The target was a thioredoxin-dependent peroxiredoxin from unclassified Halobacteriales.

Target sequence, possibly a single domain: MLSEGDTAPDFVLPGTDGDEIGLFALADALEQGPAVIAFYRFDFHPACTDQVCAIRDLEWFEFMAGTRTVAISTDSAFSHRAFAREHDIDFPLLSDDTGTVSDTYGVLSDGVADHGLVSNRATFVVDTDWTVRYAWAADDLDDKPDLRPVKRTLESMA

Starting nanobody, numbered sequentially along the chain: EVQLQASGGGLVQPGGSLRLSCAASGIDVSRVSMSWYRQAPGKQREVVATIRKIGIEGYQDSVEGRFTISRDMAKNTVYLQMNSLKPEDTAVYFCNAVEYSLRLRSYWGQGTQVTVSS

Folding the sequences together gives this model.
């Protein structure tokens, strides 16, 4: 898994903003501000829904200085669009259907519920200079992300 | 072309009220995150209030309970109602829009001066 101080790998992934399906380029987002990147296992799974909705429910102003929040799973962008519409997710959901980006971030699982390509639950903050400023990954299926350190990290970078 | 026009600033006594307006064109205020920022002389620009596309509002601790962000979809305009104004609220206020597209876009309006003094 990537650690604080590492250089974040670049990527371009398909995804959705809840309406359109298109491409998201990390390089474009980092030109505007830091990125919060959340990996999760499955669209519509209750624990993953709770994770993504908790991110949705954050007050925005810590993220508003050009900060881009995205969430990534190996589900298709079509599954993501349905998931976003069902839960009013207002940030991009990206499809890592090959597992390649999850693997380069060191968060690809060996399989979950007989699915071979599954992203582990993880959270990264990437600065505009491509430096990882925060990294966390779940050790087991029940670990929940703590968003307070993410907020503190973004505040220290403002 | 996206344009954000902030207005409604002025000179007010402590305890007074002002309402700032941010008229938008080229972008739909119901489909973006809208924010008010402020910058006092010699200070960094800071976020004051935000209203997200989905209607969730957020406020800086120092203004919570005194300031209210709102939007008028018919006029494509976002407001900041500022009550119980204090001298420390003196700053240039800017509106900002962030598009939730896959290509993140951020737009800034020109500032409007708010001065709170006796």
């Amino acid at each position: 898994m990537l650690s604080e101080g590492d250089t974040a790998p670049d990527f371009v992934l398909p995804g959705t903003d809840g309406d359109e399906i298109g491409l998201f380029a990390l390089a474009d987002a980092l030109e505007q501000g830091p990125a919060v990147i959340a990996f999760y296992r499955f669209d519509f799974h209750p624990a993953c829904t709770d994770q993504v909705c908790a991110i949705r429910d954050l007050e925005w102003f810590e993220f508003m200085a050009g900060t881009r929040t995205v969430a990534i799973s190996t589900d298709s962008a079509f599954s993501h669009r349905a998931f976003a519409r069902e839960h009013d997710i207002d940030f991009p959901l990206l499809s890592d259907d090959t597992g390649t980006v999850s693997d380069t971030y060191g968060v690809l699982s060996d399989g979950v519920a007989d699915h071979g390509l599954v992203s582990n639950r993880a959270t990264f903050v990437v600065d505009t200079d491509w430096t990882v400023r925060y990294a966390w990954a779940a050790d087991d299926l029940d670990d929940k992300p703590d968003l307070r350190p993410v907020k503190r990290t973004l505040e220290s970078m403002a | 072309e996206v344009q954000l026009q902030a207005s409604g600033g002025g000179l007010v006594q402590p305890g007074g009220s002002l309402r700032l307006s941010c008229a938008a064109s080229g972008i739909d205020v119901s489909r973006v995150s809208m924010s008010w920022y402020r910058q006092a002389p010699g200070k960094q620009r800071e976020v004051v209030a935000t209203i997200r596309k989905i209607g969730i509002e957020g406020y800086q601790d120092s203004v919570e309970g005194r300031f209210t962000i709102s939007r008028d979809m018919a006029k494509n305009t976002v407001y900041l109602q500022m009550n119980s104004l204090k001298p420390e609220d003196t700053a240039v206020y800017f509106c900002n829009a962030v598009e939730y597209s896959l290509r993140l876009r951020s737009y800034w309006g020109q500032g409007t001066q708010v001065t709170v003094s006796s």

All structures and effects were computed by modelling and comparing interfaces, and none was measured.

Round 1 introduced p.Tyr100Asn and p.Leu104Arg in CDR3 of the starting design, and predicted affinity was higher. Tyr100 had packed against target Asp90, whereas the smaller Asn only brushed that area. Leu104 had rested on target Gln32 and Arg68. Arg104 lay against Gly66 and Arg68 and hydrogen-bonded to the target backbone at Met64, which may have offset placing two positive charges together. This variant became the reference, the design to beat.

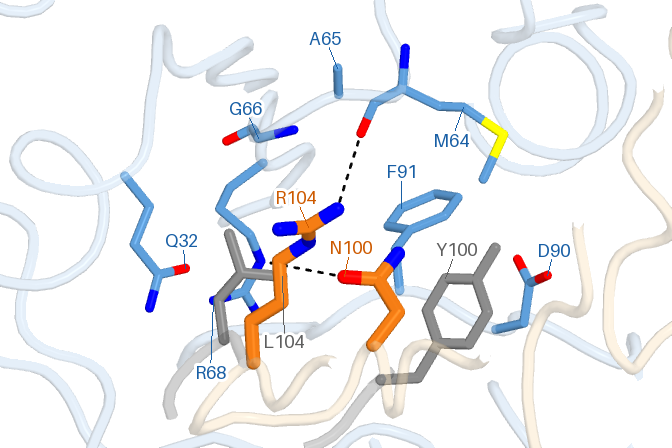
p.Leu104Arg and p.Tyr100Asn near target Met64, Arg68 and Asp90, with old side chains gray, new ones orange and target residues blue. Each close-up shows one of several predicted models, with close polar atoms joined by dashes; the text goes by what most predictions agree on, which may be fewer bonds.

Round 2 combined p.Glu57Ile in CDR2 with p.Ser101Gly in CDR3 and was predicted to stabilize the complex. Position 57 grazed target Glu59 before and after, so removing its negative charge may have eased a mild repulsion. Gly101 kept the main-chain hydrogen bond to target Arg68, which required no side chain. Binder Ile56 gained packing on target Arg56, while binder Leu102 lost it on Pro92. Both swaps were carried forward.

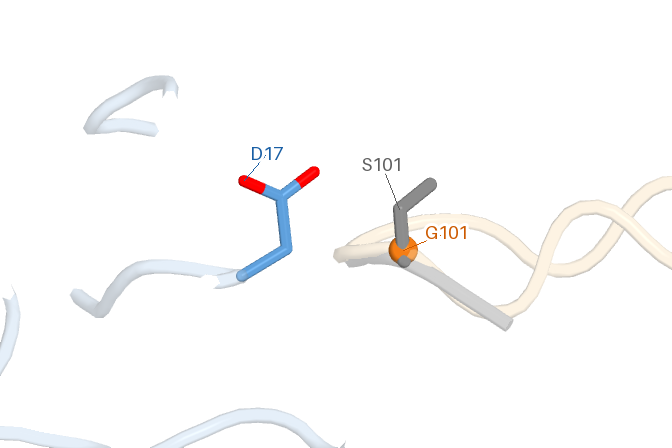
p.Ser101Gly beside target Asp17.

In round 3, the CDR2 swaps p.Ile56Tyr and p.Gly58Lys left predicted affinity far lower. Tyr56 leaned on target Asp57 instead of Arg56. Lys58, despite its complementary charge, formed no salt bridge with target Glu59 and stayed as peripheral as the glycine had been. These modest contact changes did not explain so large a drop, and the reference stood.

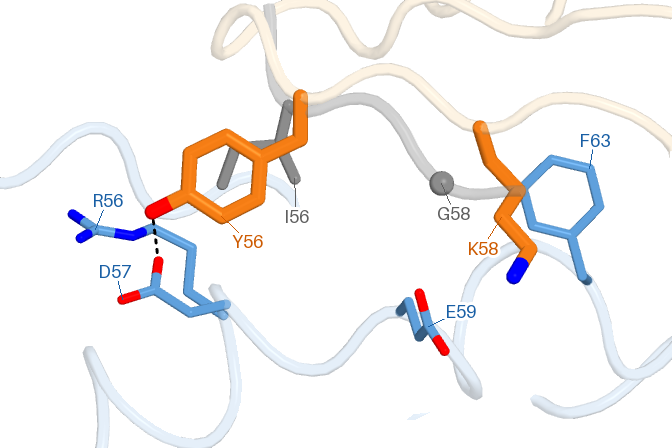
p.Ile56Tyr and p.Gly58Lys with target Arg56, Asp57 and Glu59.

Round 4 paired p.Arg52Leu in CDR2 with p.Arg103Trp in CDR3 and was predicted to destabilize the complex severely. No reliable binding mode emerged. Arg52 had linked two parts of the target, through a salt bridge to Asp90 and a hydrogen bond to the backbone of Arg56, and a leucine side chain could supply neither. Arg103 had only skimmed target Asp28 and Arg68, making position 52 the likelier cause. Neither swap was kept.

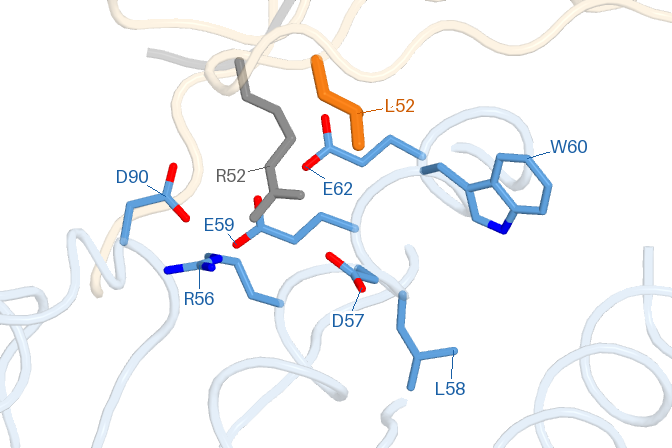
p.Arg52Leu among target Arg56, Leu58 and Asp90.

Three adjacent CDR3 swaps, p.Asn100Lys, p.Gly101Ala and p.Leu102Tyr, gave much lower predicted affinity in round 5. The variant could not be placed with confidence and was dropped. In the reference, Asn100 and the Gly101 backbone both hydrogen-bonded to target Arg68, while Leu102 covered the strand residues Gly15, Thr16 and Gly22. Lysine might have repelled Arg68, and the added bulk might have crowded the loop.

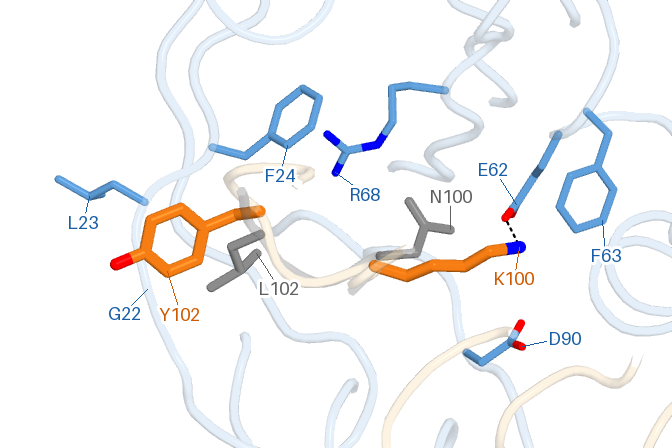
p.Leu102Tyr and p.Asn100Lys near target Gly22, Phe24, Arg68 and Asp90.

Round 6 tested p.Arg31Asn in CDR1 with the reversion p.Gly101Ser, and predicted affinity fell. Arg31 had formed a salt bridge with target Asp19, but the short, neutral Asn made no lasting contact. Ser101 retained the main-chain bond to target Arg68, although binder Asn100 lost its own bond to that residue. New packing of binder Ile56 on Asp57 and Leu102 on Pro92 apparently did not compensate. The reference was unchanged.

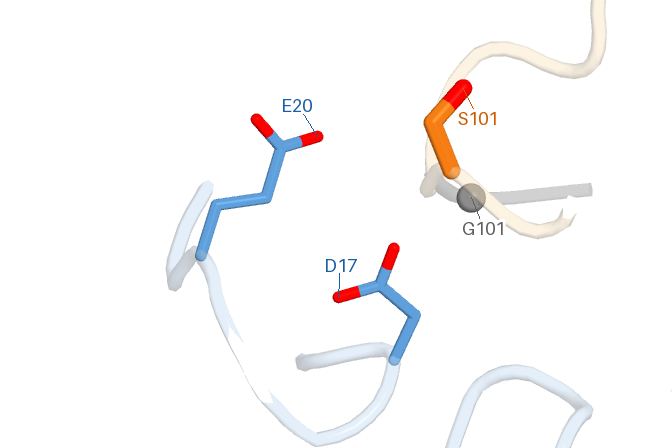
p.Gly101Ser with target Asp17 and Glu20.

The round 7 swaps, p.Ser33Asp in CDR1, p.Lys53Arg in CDR2 and p.Glu99His in CDR3, were predicted to stabilize the complex. Arg53 preserved the lysine's packing on target Asp90 and added a hydrogen bond to the backbone of Asp17, plausibly through its broader guanidinium group. His99 lightly touched Asp17, where the glutamate had made no stable contact, and removed a negative charge near an acidic loop. Asp33 brought a like charge close to target Asp90, so it may have been merely tolerated. All three entered the reference.

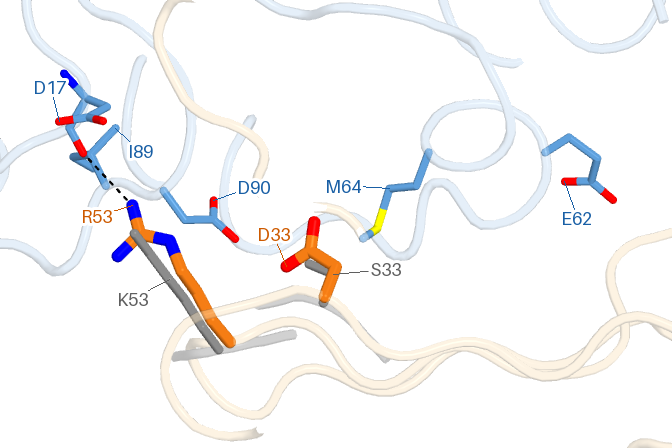
p.Lys53Arg and p.Ser33Asp near target Asp17, Ile89 and Asp90.

Predicted affinity was lower in round 8, which made p.Ile56Val and p.Ile57Val in CDR2 and p.Arg104Phe in CDR3. Val56 lost the faint contacts with target Arg56 and Asp57, while Val57 still grazed Glu59. Arg104 had been hydrogen-bonding to the target backbone at Met64 and Gly66. Phe, with no side-chain donor, instead packed on Gln32 and Arg68, much as the original leucine had. This suggested that the polar contacts were worth more than hydrophobic packing here. The swaps were discarded.

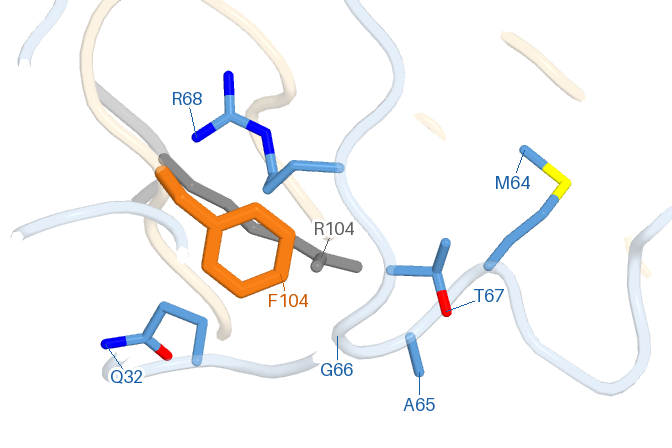
p.Arg104Phe with target Gln32, Met64, Gly66 and Arg68.

With p.Arg31Tyr in CDR1 and p.Tyr59Asp in CDR2, round 9 was predicted to destabilize the complex greatly. It yielded no trustworthy arrangement of the two proteins and was set aside. Tyrosine could not replace the salt bridge from Arg31 to target Asp19. At position 59, a carboxylate replaced a ring that had brushed target Phe61, a poor chemical match for that nonpolar side chain. Either swap could have been responsible.

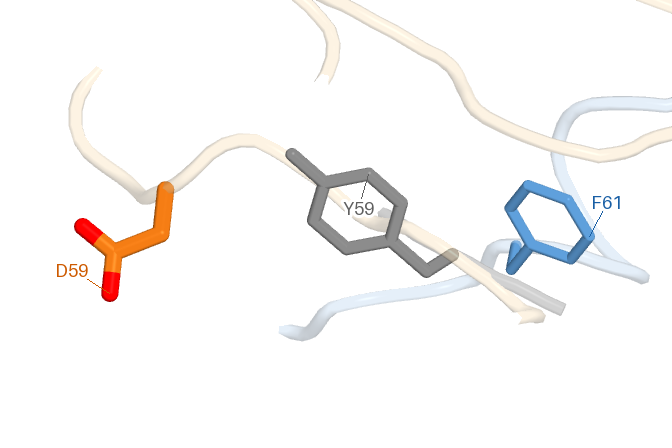
p.Tyr59Asp beside target Phe61, with the variant laid onto the earlier design's pose.

Round 10 made p.Thr50Ala and p.Gly58Ser in CDR2, and predicted affinity was essentially unchanged. Ala50 gave up the threonine's packing on target Phe61. Ser58 settled against target Glu59, which the glycine had only skimmed. The loss and gain may have cancelled, or both may have been minor. The reference kept Thr50 and Gly58.

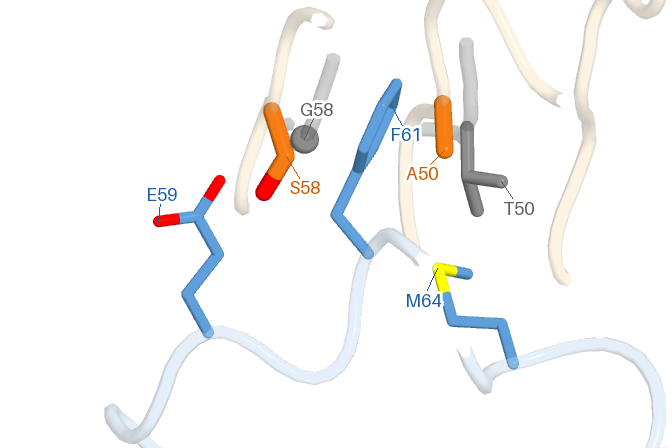
p.Gly58Ser and p.Thr50Ala near target Glu59, Phe61 and Met64.

In round 11, p.Arg52Ser and p.Gly58Asp in CDR2 sharply lowered predicted affinity. The model found no convincing pose, and neither swap was retained. Serine lacked the reach and charge with which Arg52 had bridged to target Asp90, bonded to the Arg56 backbone and packed on Met64. Asp58 would also have put a negative charge near target Glu59. As in round 4, losing Arg52 was a likely but unisolated cause.

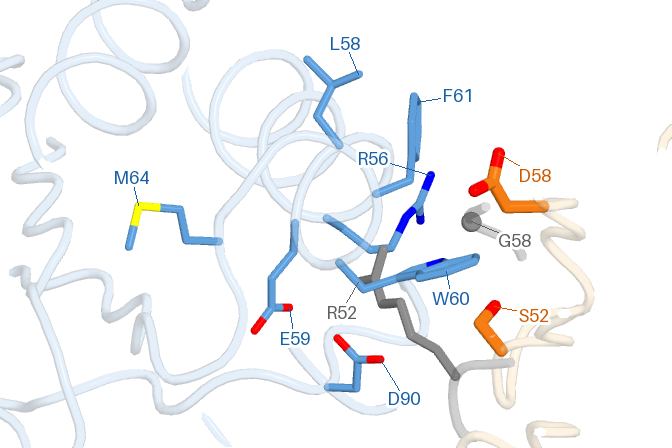
p.Arg52Ser and p.Gly58Asp with target Arg56, Glu59, Met64 and Asp90.

Round 12 brought p.Tyr59His in CDR2 together with p.Gly101Pro in CDR3 and was predicted to destabilize the complex. His59 grazed target Phe63 instead of Phe61, and binder Val47 and Gln60 lost their packing on Phe61. With proline, which restricts the main chain, at 101, the hydrogen bonds from both 100 and 101 to target Arg68 disappeared. Binder Leu102 regained contact with Pro92, but two attachment points had been eroded. The reference stayed as it was.

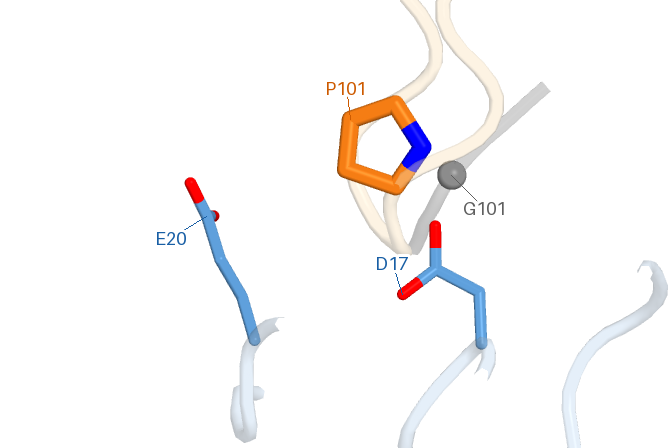
p.Gly101Pro near target Asp17 and Glu20.

Predicted affinity dropped steeply in round 13, on making p.Arg53Lys and p.Gly58Leu in CDR2 and p.Leu102Trp in CDR3. No dependable pose remained, and the variant was rejected. Lysine had been accommodated at 53 earlier, though without the bond to the target's Asp17 backbone. That cast more suspicion on the bulky swaps: Leu58 beside target Glu59 and Phe61, and Trp102 where leucine had fitted against Gly15, Thr16 and Gly22.

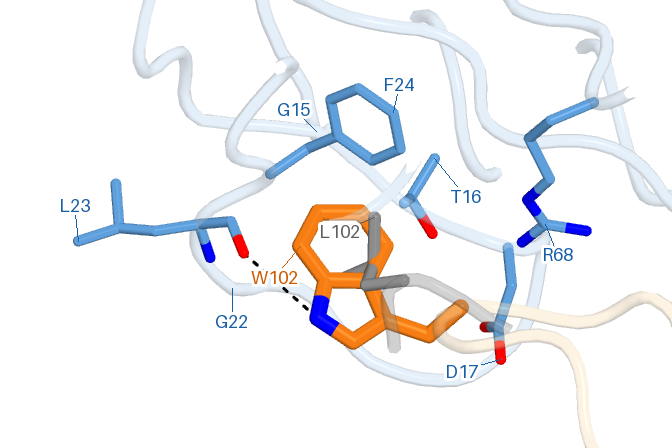
p.Leu102Trp with target Gly15, Thr16, Gly22 and Phe24.

Round 14 comprised p.Ile56Tyr and p.Tyr59Phe in CDR2 and p.Asn100Thr in CDR3, and was predicted to destabilize the complex strongly. The nanobody shifted on the target. Tyr56 packed on target Phe61, which Phe59 and framework Val47 no longer engaged, and Thr100 bonded to target Arg68 through its backbone. Binder Arg52 traded its bond to the Arg56 backbone for one to Trp60, against which binder Ile54 now packed. Tyr56 had also featured in round 3, so its ring may have been hard to accommodate. Nothing was carried forward.

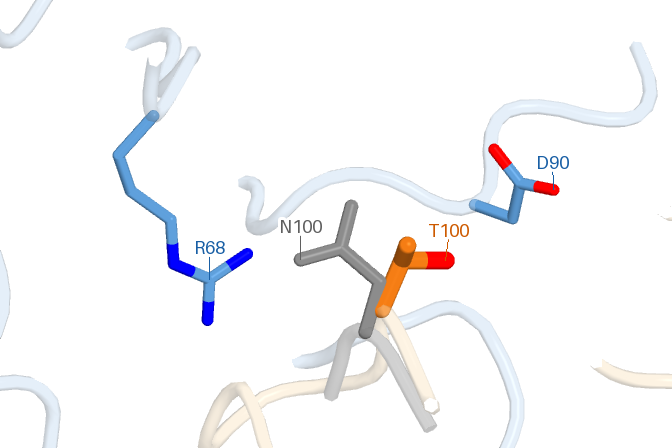
p.Asn100Thr with target Arg68 and Asp90.

For round 15, p.Arg53Asn and p.Tyr59Asn in CDR2 joined p.Gly101Glu in CDR3, and predicted affinity was far below that of the reference, which was kept. The binding mode became uncertain. Asn53 was probably too short to span target Asp17 and Asp90 as arginine had, and Asn59 offered no ring to target Phe61. Glu101 added bulk and negative charge near the target's acidic Asp17 loop.

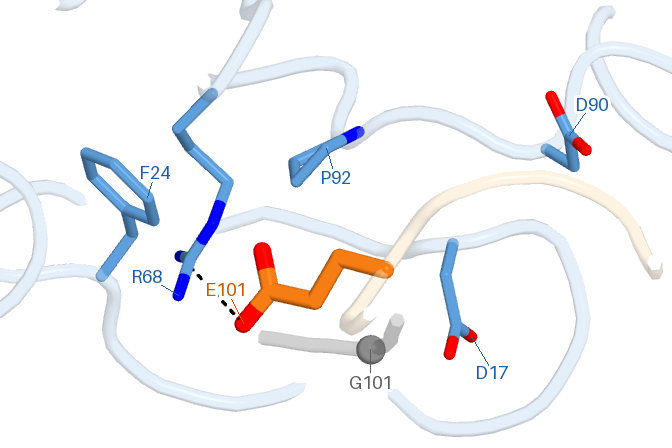
p.Gly101Glu near target Asp17, Arg68 and Asp90.

Round 16 combined p.Tyr59Phe in CDR2 with p.Leu102Pro in CDR3 and was predicted to stabilize the complex. Phe59 brushed target Phe61 just as tyrosine had. Pro102 kept the packing on target Gly15, Thr16 and Gly22 and extended it to Leu23 and Phe24. Binder Arg53 gained a salt bridge to Asp17, and binder Asn100 a hydrogen bond to the Asp90 backbone. The compact, rigid proline may have seated the loop more closely, although it was never tested alone. Both swaps were kept.

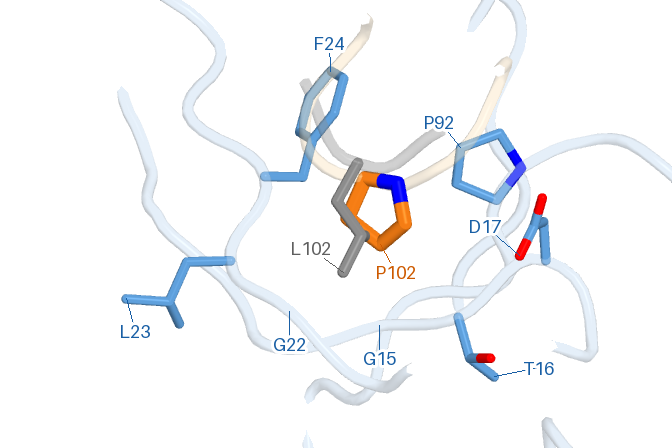
p.Leu102Pro with target Gly15, Thr16, Gly22, Leu23 and Phe24.

The round 16 variant was the best overall, with a confidently modelled interface and far higher predicted affinity than the start. It carried p.Ser33Asp, p.Lys53Arg, p.Glu57Ile, p.Tyr59Phe, p.Glu99His, p.Tyr100Asn, p.Ser101Gly, p.Leu102Pro and p.Leu104Arg.

Final sequence: EVQLQASGGGLVQPGGSLRLSCAASGIDVSRVDMSWYRQAPGKQREVVATIRRIGIIGFQDSVEGRFTISRDMAKNTVYLQMNSLKPEDTAVYFCNAVHNGPRRRSYWGQGTQVTVSS

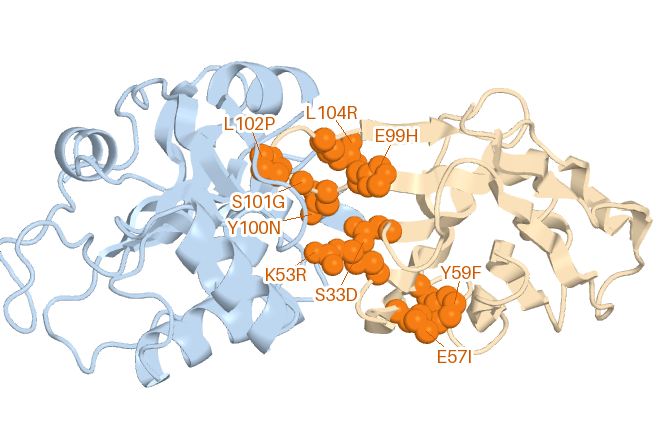
The whole final complex, with the target pale blue, the binder pale orange and side chains differing from the start as orange spheres.

Every round changed several residues, so preferences at single positions remained inferences. The predictions favored long, positive side chains facing the target's acidic loops: binder Arg31 for Asp19, Arg52 for Asp90 and the Arg56 backbone, and Arg53 for Asp17. In CDR3 they favored Asn100 and Gly101 for hydrogen bonding to target Arg68, and a compact nonpolar residue at 102, with proline in the best design, against Gly15, Thr16 and Gly22 to Phe24. Arg104 was also preferred, although its backbone bonds did not persist in the final model. Binder Val47 and Thr50 packed on target Phe61, with an aromatic residue at 59 nearby, and Ile54 rested on target Arg56, Asp88 and Asp90.

The predictions disfavored variants that removed the arginines at 31, 52 or 53, placed large rings at 56 or 102, put anything larger than serine at 58, made 59 small or polar, or restored a side chain at 101.